Redesigning a minibinder against a Runella transcriptional regulator

The target is a LuxR C-terminal-related transcriptional regulator from Runella.

Target sequence: MSLIISQKLLALGAQHPAGKPELIQSLAMLTKQEIIVLIHLADDLTAAEIAKAMRIKPKSVANYKDRIADKLYLGGCRALRRFAIQQQEFLHLLKKEMIK

Starting binder: MDERERLFALIVQQQIDYIRRNVPSREDREAGSAAIENMAASFRRGEPPDEEEAARELRRHGYSGPVVRQVLIFLSLLRKILQD

Predicted complex (target, then binder):
Amino acid sequence: MSLIISQKLLALGAQHPAGKPELIQSLAMLTKQEIIVLIHLADDLTAAEIAKAMRIKPKSVANYKDRIADKLYLGGCRALRRFAIQQQEFLHLLKKEMIK
Amino acid sequence: MDERERLFALIVQQQIDYIRRNVPSREDREAGSAAIENMAASFRRGEPPDEEEAARELRRHGYSGPVVRQVLIFLSLLRKILQD
């Protein structure tokens, strides 16, 4: 019980009253691959560019973006891209650690 | 300052800020900040506890549920991005 914090509690921590999720709580809900997609969105890469960088199909990028937006309670890909760009400074530091 | 330490310091600070905004009791906020700093020190030594051990230790010290949850979120994230 103690190891696994419920997804509901993590989701509550990720949501802010102003509708802006907290970055750290958000990252805790994502898989490593989902974080990498978020990092590339912060670089304003297109789906095709992300697919090339990760060596996956563009359809797979679309699926990742949908899952991330759902996990973060964001209303779509535009909101997700804006969120990523707003967190750009932090995500660039994370990029250097995770995508060497 | 190396970029890994800068990333680590930013994560620590954001977790402390989160506790400050979301934990109403001053005593719990101070306890939570101390717990985050202790966990960070364990990471810097290369000796982070596993999540189950961390949860037991935090509850044994009498930290409140919100503090325990936040420290475990911190541990989980650090393992994901810094280790594997």
């Amino acid at each position: 019980m103690s190891l696994i914090i419920s997804q509901k509690l993590l989701a509550l921590g990720a949501q802010h009253p102003a509708g802006k999720p907290e970055l750290i709580q958000s990252l805790a809900m994502l898989t490593k691959q989902e974080i990498i997609v978020l990092i590339h969105l912060a670089d304003d890469l297109t789906a095709a560019e992300i697919a090339k960088a990760m060596r996956i199909k563009p359809k797979s990028v679309a699926n990742y973006k949908d899952r991330i937006a759902d996990k973060l309670y964001l209303g779509g890909c535009r909101a997700l891209r804006r969120f990523a760009i707003q967190q750009q400074e932090f995500l660039h530091l994370l990029k250097k650690e995770m995508i060497k | 300052m190396d970029e890994r330490e800068r990333l680590f310091a930013l994560i620590v600070q954001q977790q402390i800020d989160y506790i400050r905004r979301n934990v109403p009791s001053r005593e719990d906020r101070e306890a939570g900040s101390a717990a985050i700093e202790n966990m960070a020190a364990s990471f810097r030594r290369g000796e982070p506890p596993d999540e189950e051990e961390a949860a037991r230790e935090l509850r044994r010290h009498g930290y409140s549920g919100p503090v325990v949850r936040q420290v475990l979120i911190f541990l989980s994230l650090l393992r994901k991005i810094l280790q594997d």

All structures and binding effects here are computed rather than measured, so they may be mistaken.

Problem: How does the starting binder, our first reference, respond to changing phenylalanine 8 to isoleucine, glutamate 51 to leucine, glutamate 52 to aspartate and lysine 80 to isoleucine? Only Lys80 is closely engaged, touching target Ile35 and hydrogen bonding to the backbone of Leu27, Ala28 and Leu30.

Solution: The mutant ranks worse and cannot be reliably placed on the target. Losing Lys80 is a plausible cause, though the changes are not separated here.

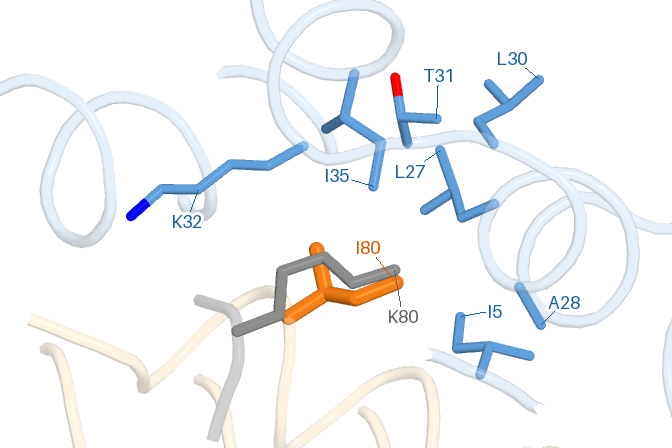
Lysine 80 to isoleucine, with the old side chain gray, the new one orange, and target residues including Leu27, Ala28 and Leu30 blue. Throughout, dashed lines are the polar contacts of just the one model drawn; the text goes by what most predictions agree on, which may be fewer bonds.

Problem: What if the only change is lysine 80 to histidine, at that same stretch of target backbone?

Solution: Predicted affinity falls, and the binding mode is uncertain. A rigid ring may fit poorly where flexible lysine reaches the backbone.

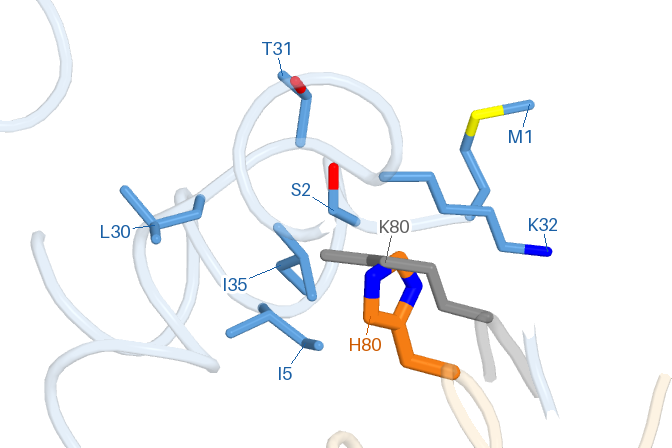
Lysine 80 to histidine, near target Leu30, Lys32 and Ile35.

Problem: And lysine 80 to isoleucine on its own?

Solution: The calculation strongly disfavors it and finds no convincing placement. A purely hydrocarbon side chain probably suits this polar backbone poorly.

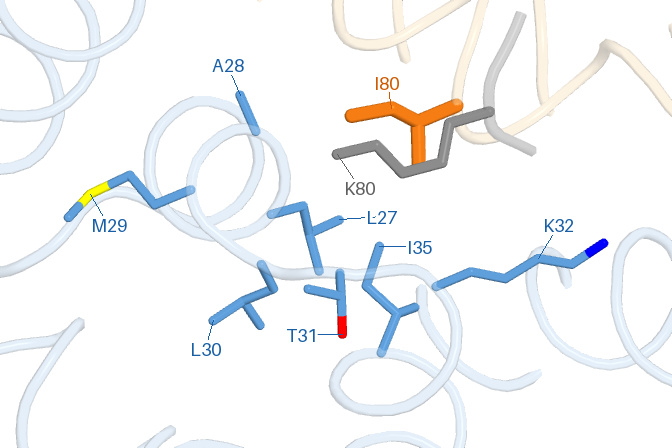
Lysine 80 to isoleucine, near target Ala28, Leu30 and Ile35.

Problem: In the binder's first helix, Glu3 forms a salt bridge with target Lys96. What comes of changing glutamate 3 to serine?

Solution: This mutant ranks better and becomes the reference. Ser3 only grazes target Leu93 and Lys96, while binder Lys80 picks up target Lys32. These contacts do not readily explain the gain.

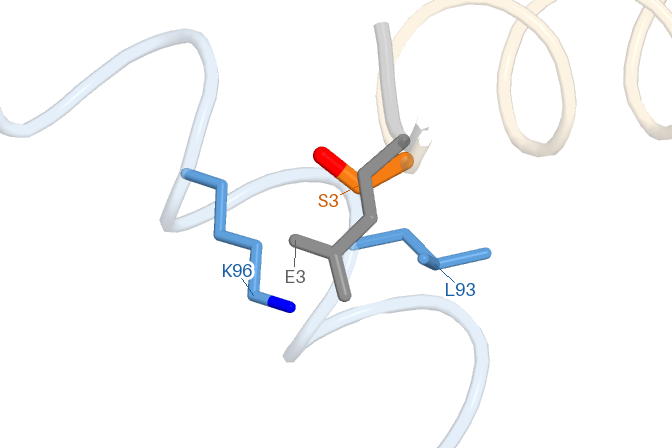
Glutamate 3 to serine, beside target Leu93 and Lys96.

Problem: Binder Gln14 rests against target Ile24. How does glutamine 14 to phenylalanine fare?

Solution: Predicted affinity rises, and the change is kept. The ring meets target Leu23, Ile24 and Phe90, and binder Gln15 gains a hydrogen bond to target Gln25. Phenylalanine likely covers this hydrophobic patch better than a polar amide does.

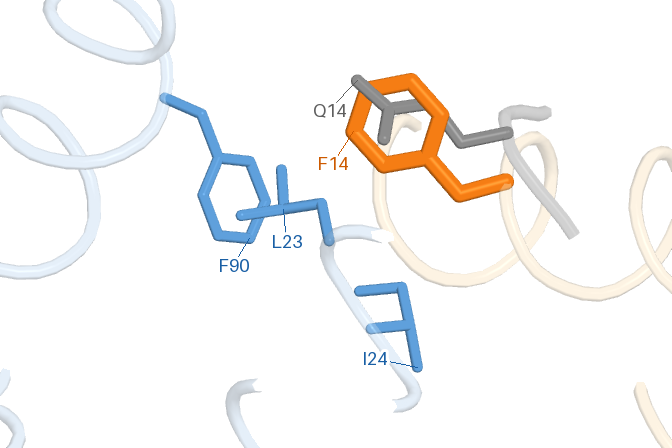
Glutamine 14 to phenylalanine, with target Leu23, Ile24 and Phe90.

Problem: One helical turn away, binder Ile11 touches target Ile24 and Phe90. What about isoleucine 11 to methionine?

Solution: The mutant outperforms the reference in silico and replaces it. Met11 keeps the same partners, so its unbranched chain may simply fit them more comfortably. Elsewhere, binder Ser3 settles against target Lys96, and binder Leu7 loses target Glu97.

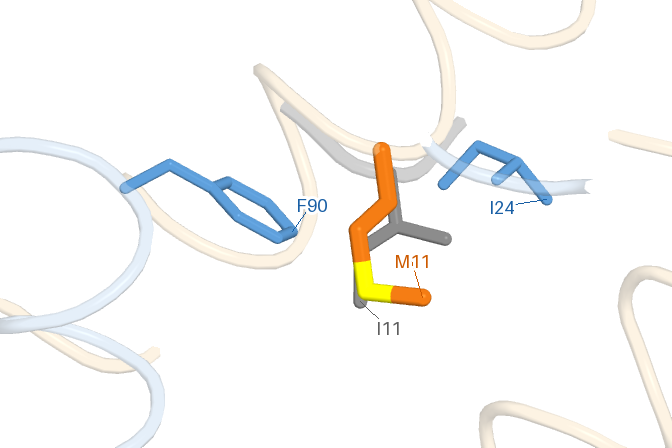
Isoleucine 11 to methionine, with target Ile24 and Phe90.

Problem: What follows from combining arginine 21 to tyrosine, glutamate 51 to aspartate, leucine 72 to isoleucine and isoleucine 73 to methionine? Arg21 forms a salt bridge with target Glu22, and Glu51 hydrogen bonds to target Ser2. Leu72 touches target Ile4 and Ile5, and Ile73 touches target Leu10 and Gln25.

Solution: The combination ranks worse. Met73 meets target Gln25 and Ala28, but the other three lose steady contact. Those losses probably outweigh a new salt bridge between binder Asp84 and target Lys32.

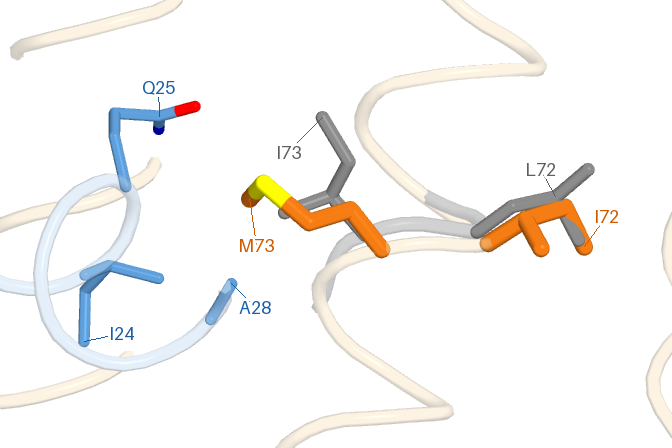
Isoleucine 73 to methionine and leucine 72 to isoleucine, with target Ile24, Gln25 and Ala28, the old binder overlaid on the new pose.

Problem: The binder's own Leu10 leans on target Phe90. What does leucine 10 to alanine do?

Solution: Predicted affinity falls sharply. Ala10 still touches Phe90, but the binder shifts. Its Leu7 gains target Glu97 as its Arg4 loses that packing, and its Gln83 loses a backbone hydrogen bond to target Lys32. Leucine's bulk seems to help seat the helix.

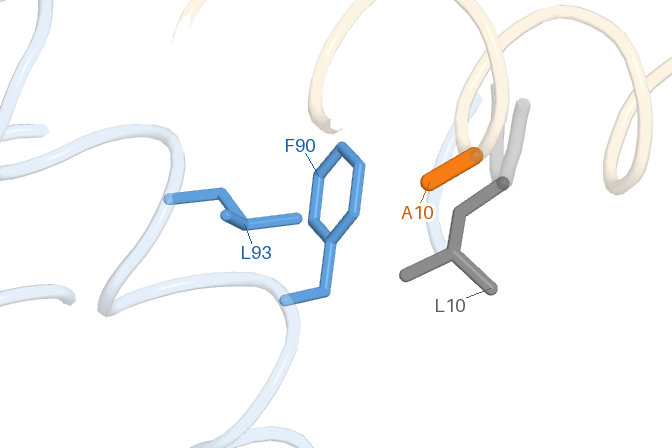
Leucine 10 to alanine, with target Phe90 and Leu93.

Problem: How about leucine 10 to tyrosine, arginine 21 to glutamate, lysine 80 to tyrosine and leucine 82 to phenylalanine? On the target, Leu10's partner is Phe90, Arg21's is Glu22 and Leu82's is Glu97, while Lys80 engages Lys32 and the backbone of Ala28 and Leu30.

Solution: This mutant ranks far worse, and the binder shifts. Tyr10 reaches target Glu89, Phe90 and Leu93, and Phe82 keeps Glu97, but Tyr80 trades the backbone bonds for target Met98. Glu21 has no steady partner, perhaps because Glu22 repels it. No single change can be blamed.

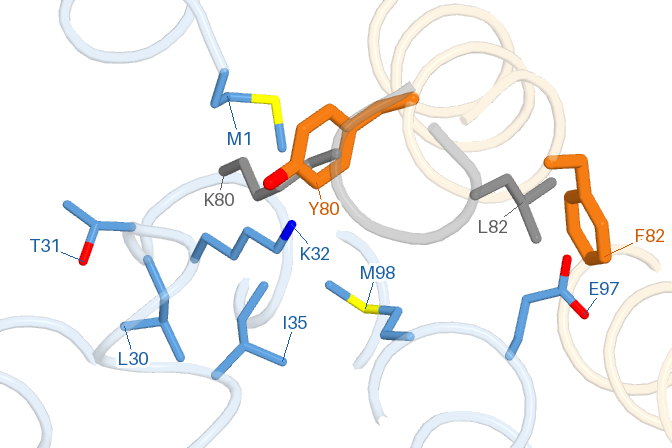
Lysine 80 to tyrosine and leucine 82 to phenylalanine, with target Lys32, Glu97 and Met98.

Problem: What happens with glutamate 52 to leucine, isoleucine 73 to alanine, leucine 77 to isoleucine and isoleucine 81 to threonine? Glu52 brushes target Ile4. Along the fourth helix, Ile73 meets target Leu10 and Gln25, Leu77 meets target Ile24, Leu27 and Ala28, and Ile81 meets target Leu94 and Met98.

Solution: The set is heavily disfavored by the calculation, with no dependable binding mode. Shrinking, reshaping and adding polarity to this hydrophobic face all at once probably spoils its fit.

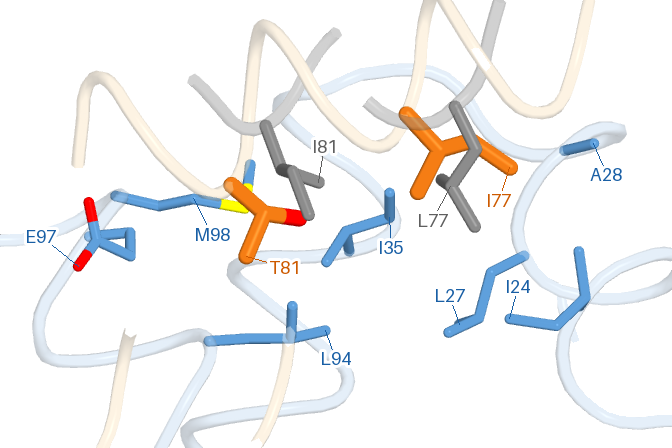
Leucine 77 to isoleucine and isoleucine 81 to threonine, overlaid on the earlier pose near target Leu27, Leu94 and Met98.

Problem: Where do phenylalanine 14 to tyrosine, tyrosine 18 to leucine, isoleucine 73 to proline and leucine 77 to glutamate lead? Phe14 and Leu77 share target Ile24, while Tyr18 and Ile73 share target Gln25.

Solution: Predicted affinity drops steeply, and no trustworthy complex emerges. Proline may distort the helix, and glutamate would put a charge against hydrophobic residues.

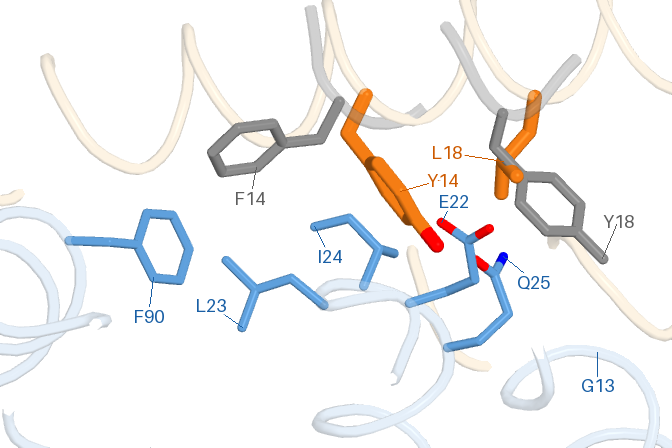
Phenylalanine 14 to tyrosine and tyrosine 18 to leucine, overlaid on the earlier pose near target Glu22, Ile24, Gln25 and Phe90.

Problem: What of arginine 6 to valine, methionine 11 to tyrosine, phenylalanine 14 to tyrosine and isoleucine 81 to leucine? Arg6 pairs with target Glu89 and touches Leu93. Met11 and Phe14 cover target Ile24 and Phe90, and Ile81 covers target Leu94 and Met98.

Solution: In silico, the mutant underperforms by a wide margin, and its placement is unresolved. Two tyrosines might crowd the hydrophobic patch, though the other changes could contribute.

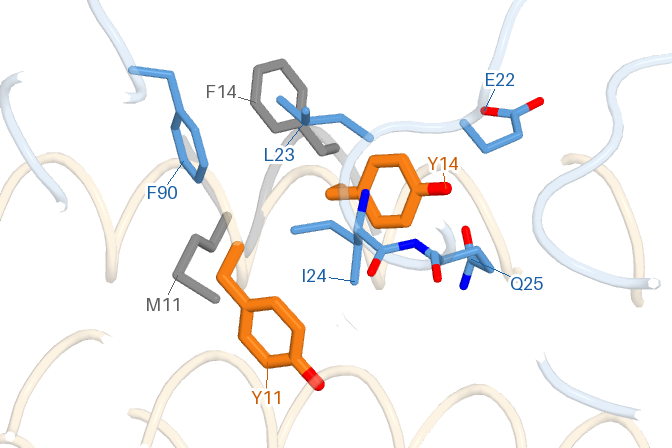
Phenylalanine 14 to tyrosine and methionine 11 to tyrosine, overlaid on the earlier pose near target Leu23, Ile24 and Phe90.

Problem: How does methionine 11 to asparagine fare alone, opposite target Ile24 and Phe90?

Solution: It ranks far worse, without a reliable placement. A short polar amide is likely a poor partner for those nonpolar side chains.

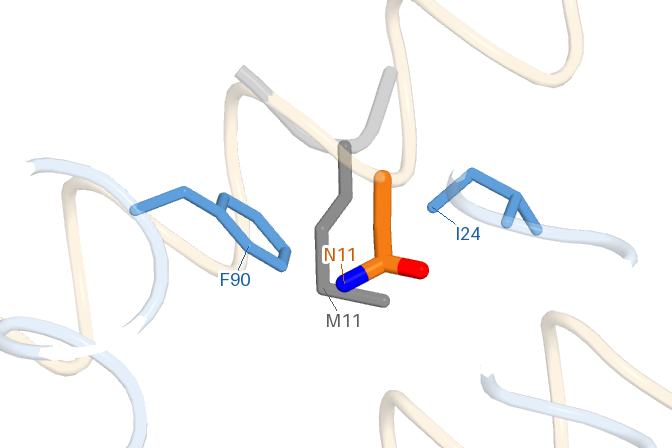
Methionine 11 to asparagine, overlaid on the earlier pose beside target Ile24 and Phe90.

Problem: Binder Leu10 still rests on target Phe90. What about leucine 10 to methionine?

Solution: Predicted affinity is about the same, so leucine stays. Met10 keeps Phe90, and binder Leu7 regains target Glu97. Similar hydrophobic bulk appears sufficient.

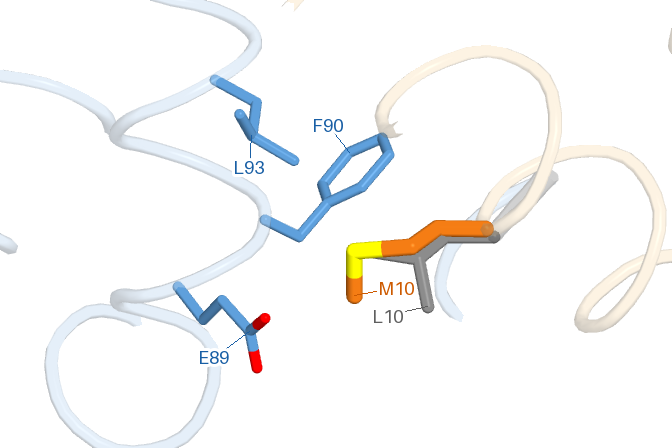
Leucine 10 to methionine, with target Glu89, Phe90 and Leu93.

Problem: What results from arginine 6 to lysine, aspartate 17 to glutamate, lysine 80 to threonine and leucine 82 to phenylalanine? Arg6 engages target Glu89 and Leu93, and Asp17 has no steady partner. Lys80 engages target Lys32 and nearby backbone, and Leu82 touches target Glu97.

Solution: The calculation favors this mutant, and all four changes enter the reference. Lys6 keeps Leu93 without the Glu89 salt bridge, Thr80 keeps Lys32 without the backbone bonds, and Phe82 keeps Glu97. The longer Glu17 reaches target Pro21, which may help, but credit cannot be assigned. Lysine at 80 is evidently dispensable in this setting.

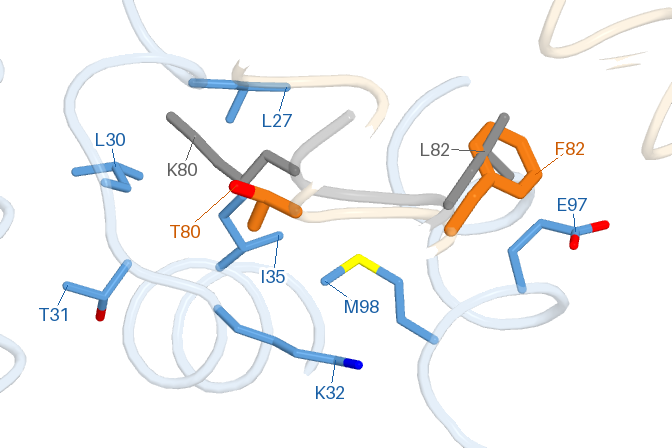
Lysine 80 to threonine and leucine 82 to phenylalanine, with target Lys32, Ile35 and Glu97.

Problem: Binder Ile81 lies against target Leu94 and Met98. What does isoleucine 81 to valine do?

Solution: The two rank about level, and isoleucine stays. Val81 holds both partners and adds target Glu97, suggesting that a slightly smaller hydrophobic residue serves equally well.

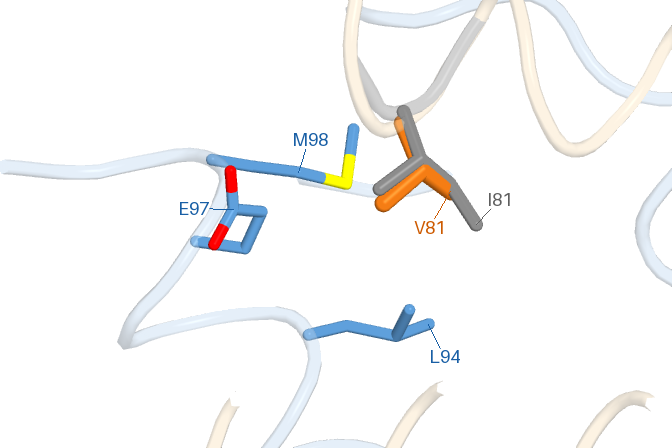
Isoleucine 81 to valine, with target Leu94, Glu97 and Met98, the old binder overlaid on the new pose.

The best design carries Ser3, Lys6, Met11, Phe14, Glu17, Thr80 and Phe82. It ranks far better than the start, and its interface is confidently predicted.

Final binder: MDSREKLFALMVQFQIEYIRRNVPSREDREAGSAAIENMAASFRRGEPPDEEEAARELRRHGYSGPVVRQVLIFLSLLRTIFQD

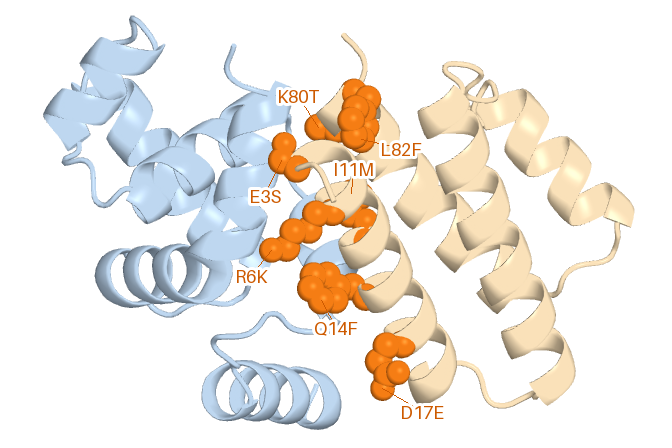
The final complex, with the target pale blue, the binder pale orange and side chains that differ from the start as orange spheres.

Against this target, the predictions favor a hydrophobic face shared by the binder's first and fourth helices. Around target Ile24 and Phe90, they prefer leucine or methionine at binder position 10, methionine at 11 and phenylalanine at 14, alongside Leu7. Binder Leu77 covers target Ile24, Leu27 and Ala28, while isoleucine or valine at 81 covers target Leu94 and Met98.

Polar contacts surround that face. Binder Arg4 pairs with target Glu97, and binder Gln15 and Gln70 hydrogen bond to target Gln25. Not every salt bridge helps, since serine outranks glutamate at 3. Position 80 accepts lysine, or threonine with its accompanying changes. The predictions disfavor alanine at 10, asparagine at 11, histidine or isoleucine at 80, and the combinations that strip hydrophobic contacts from the fourth helix or put proline and charge into its binding face.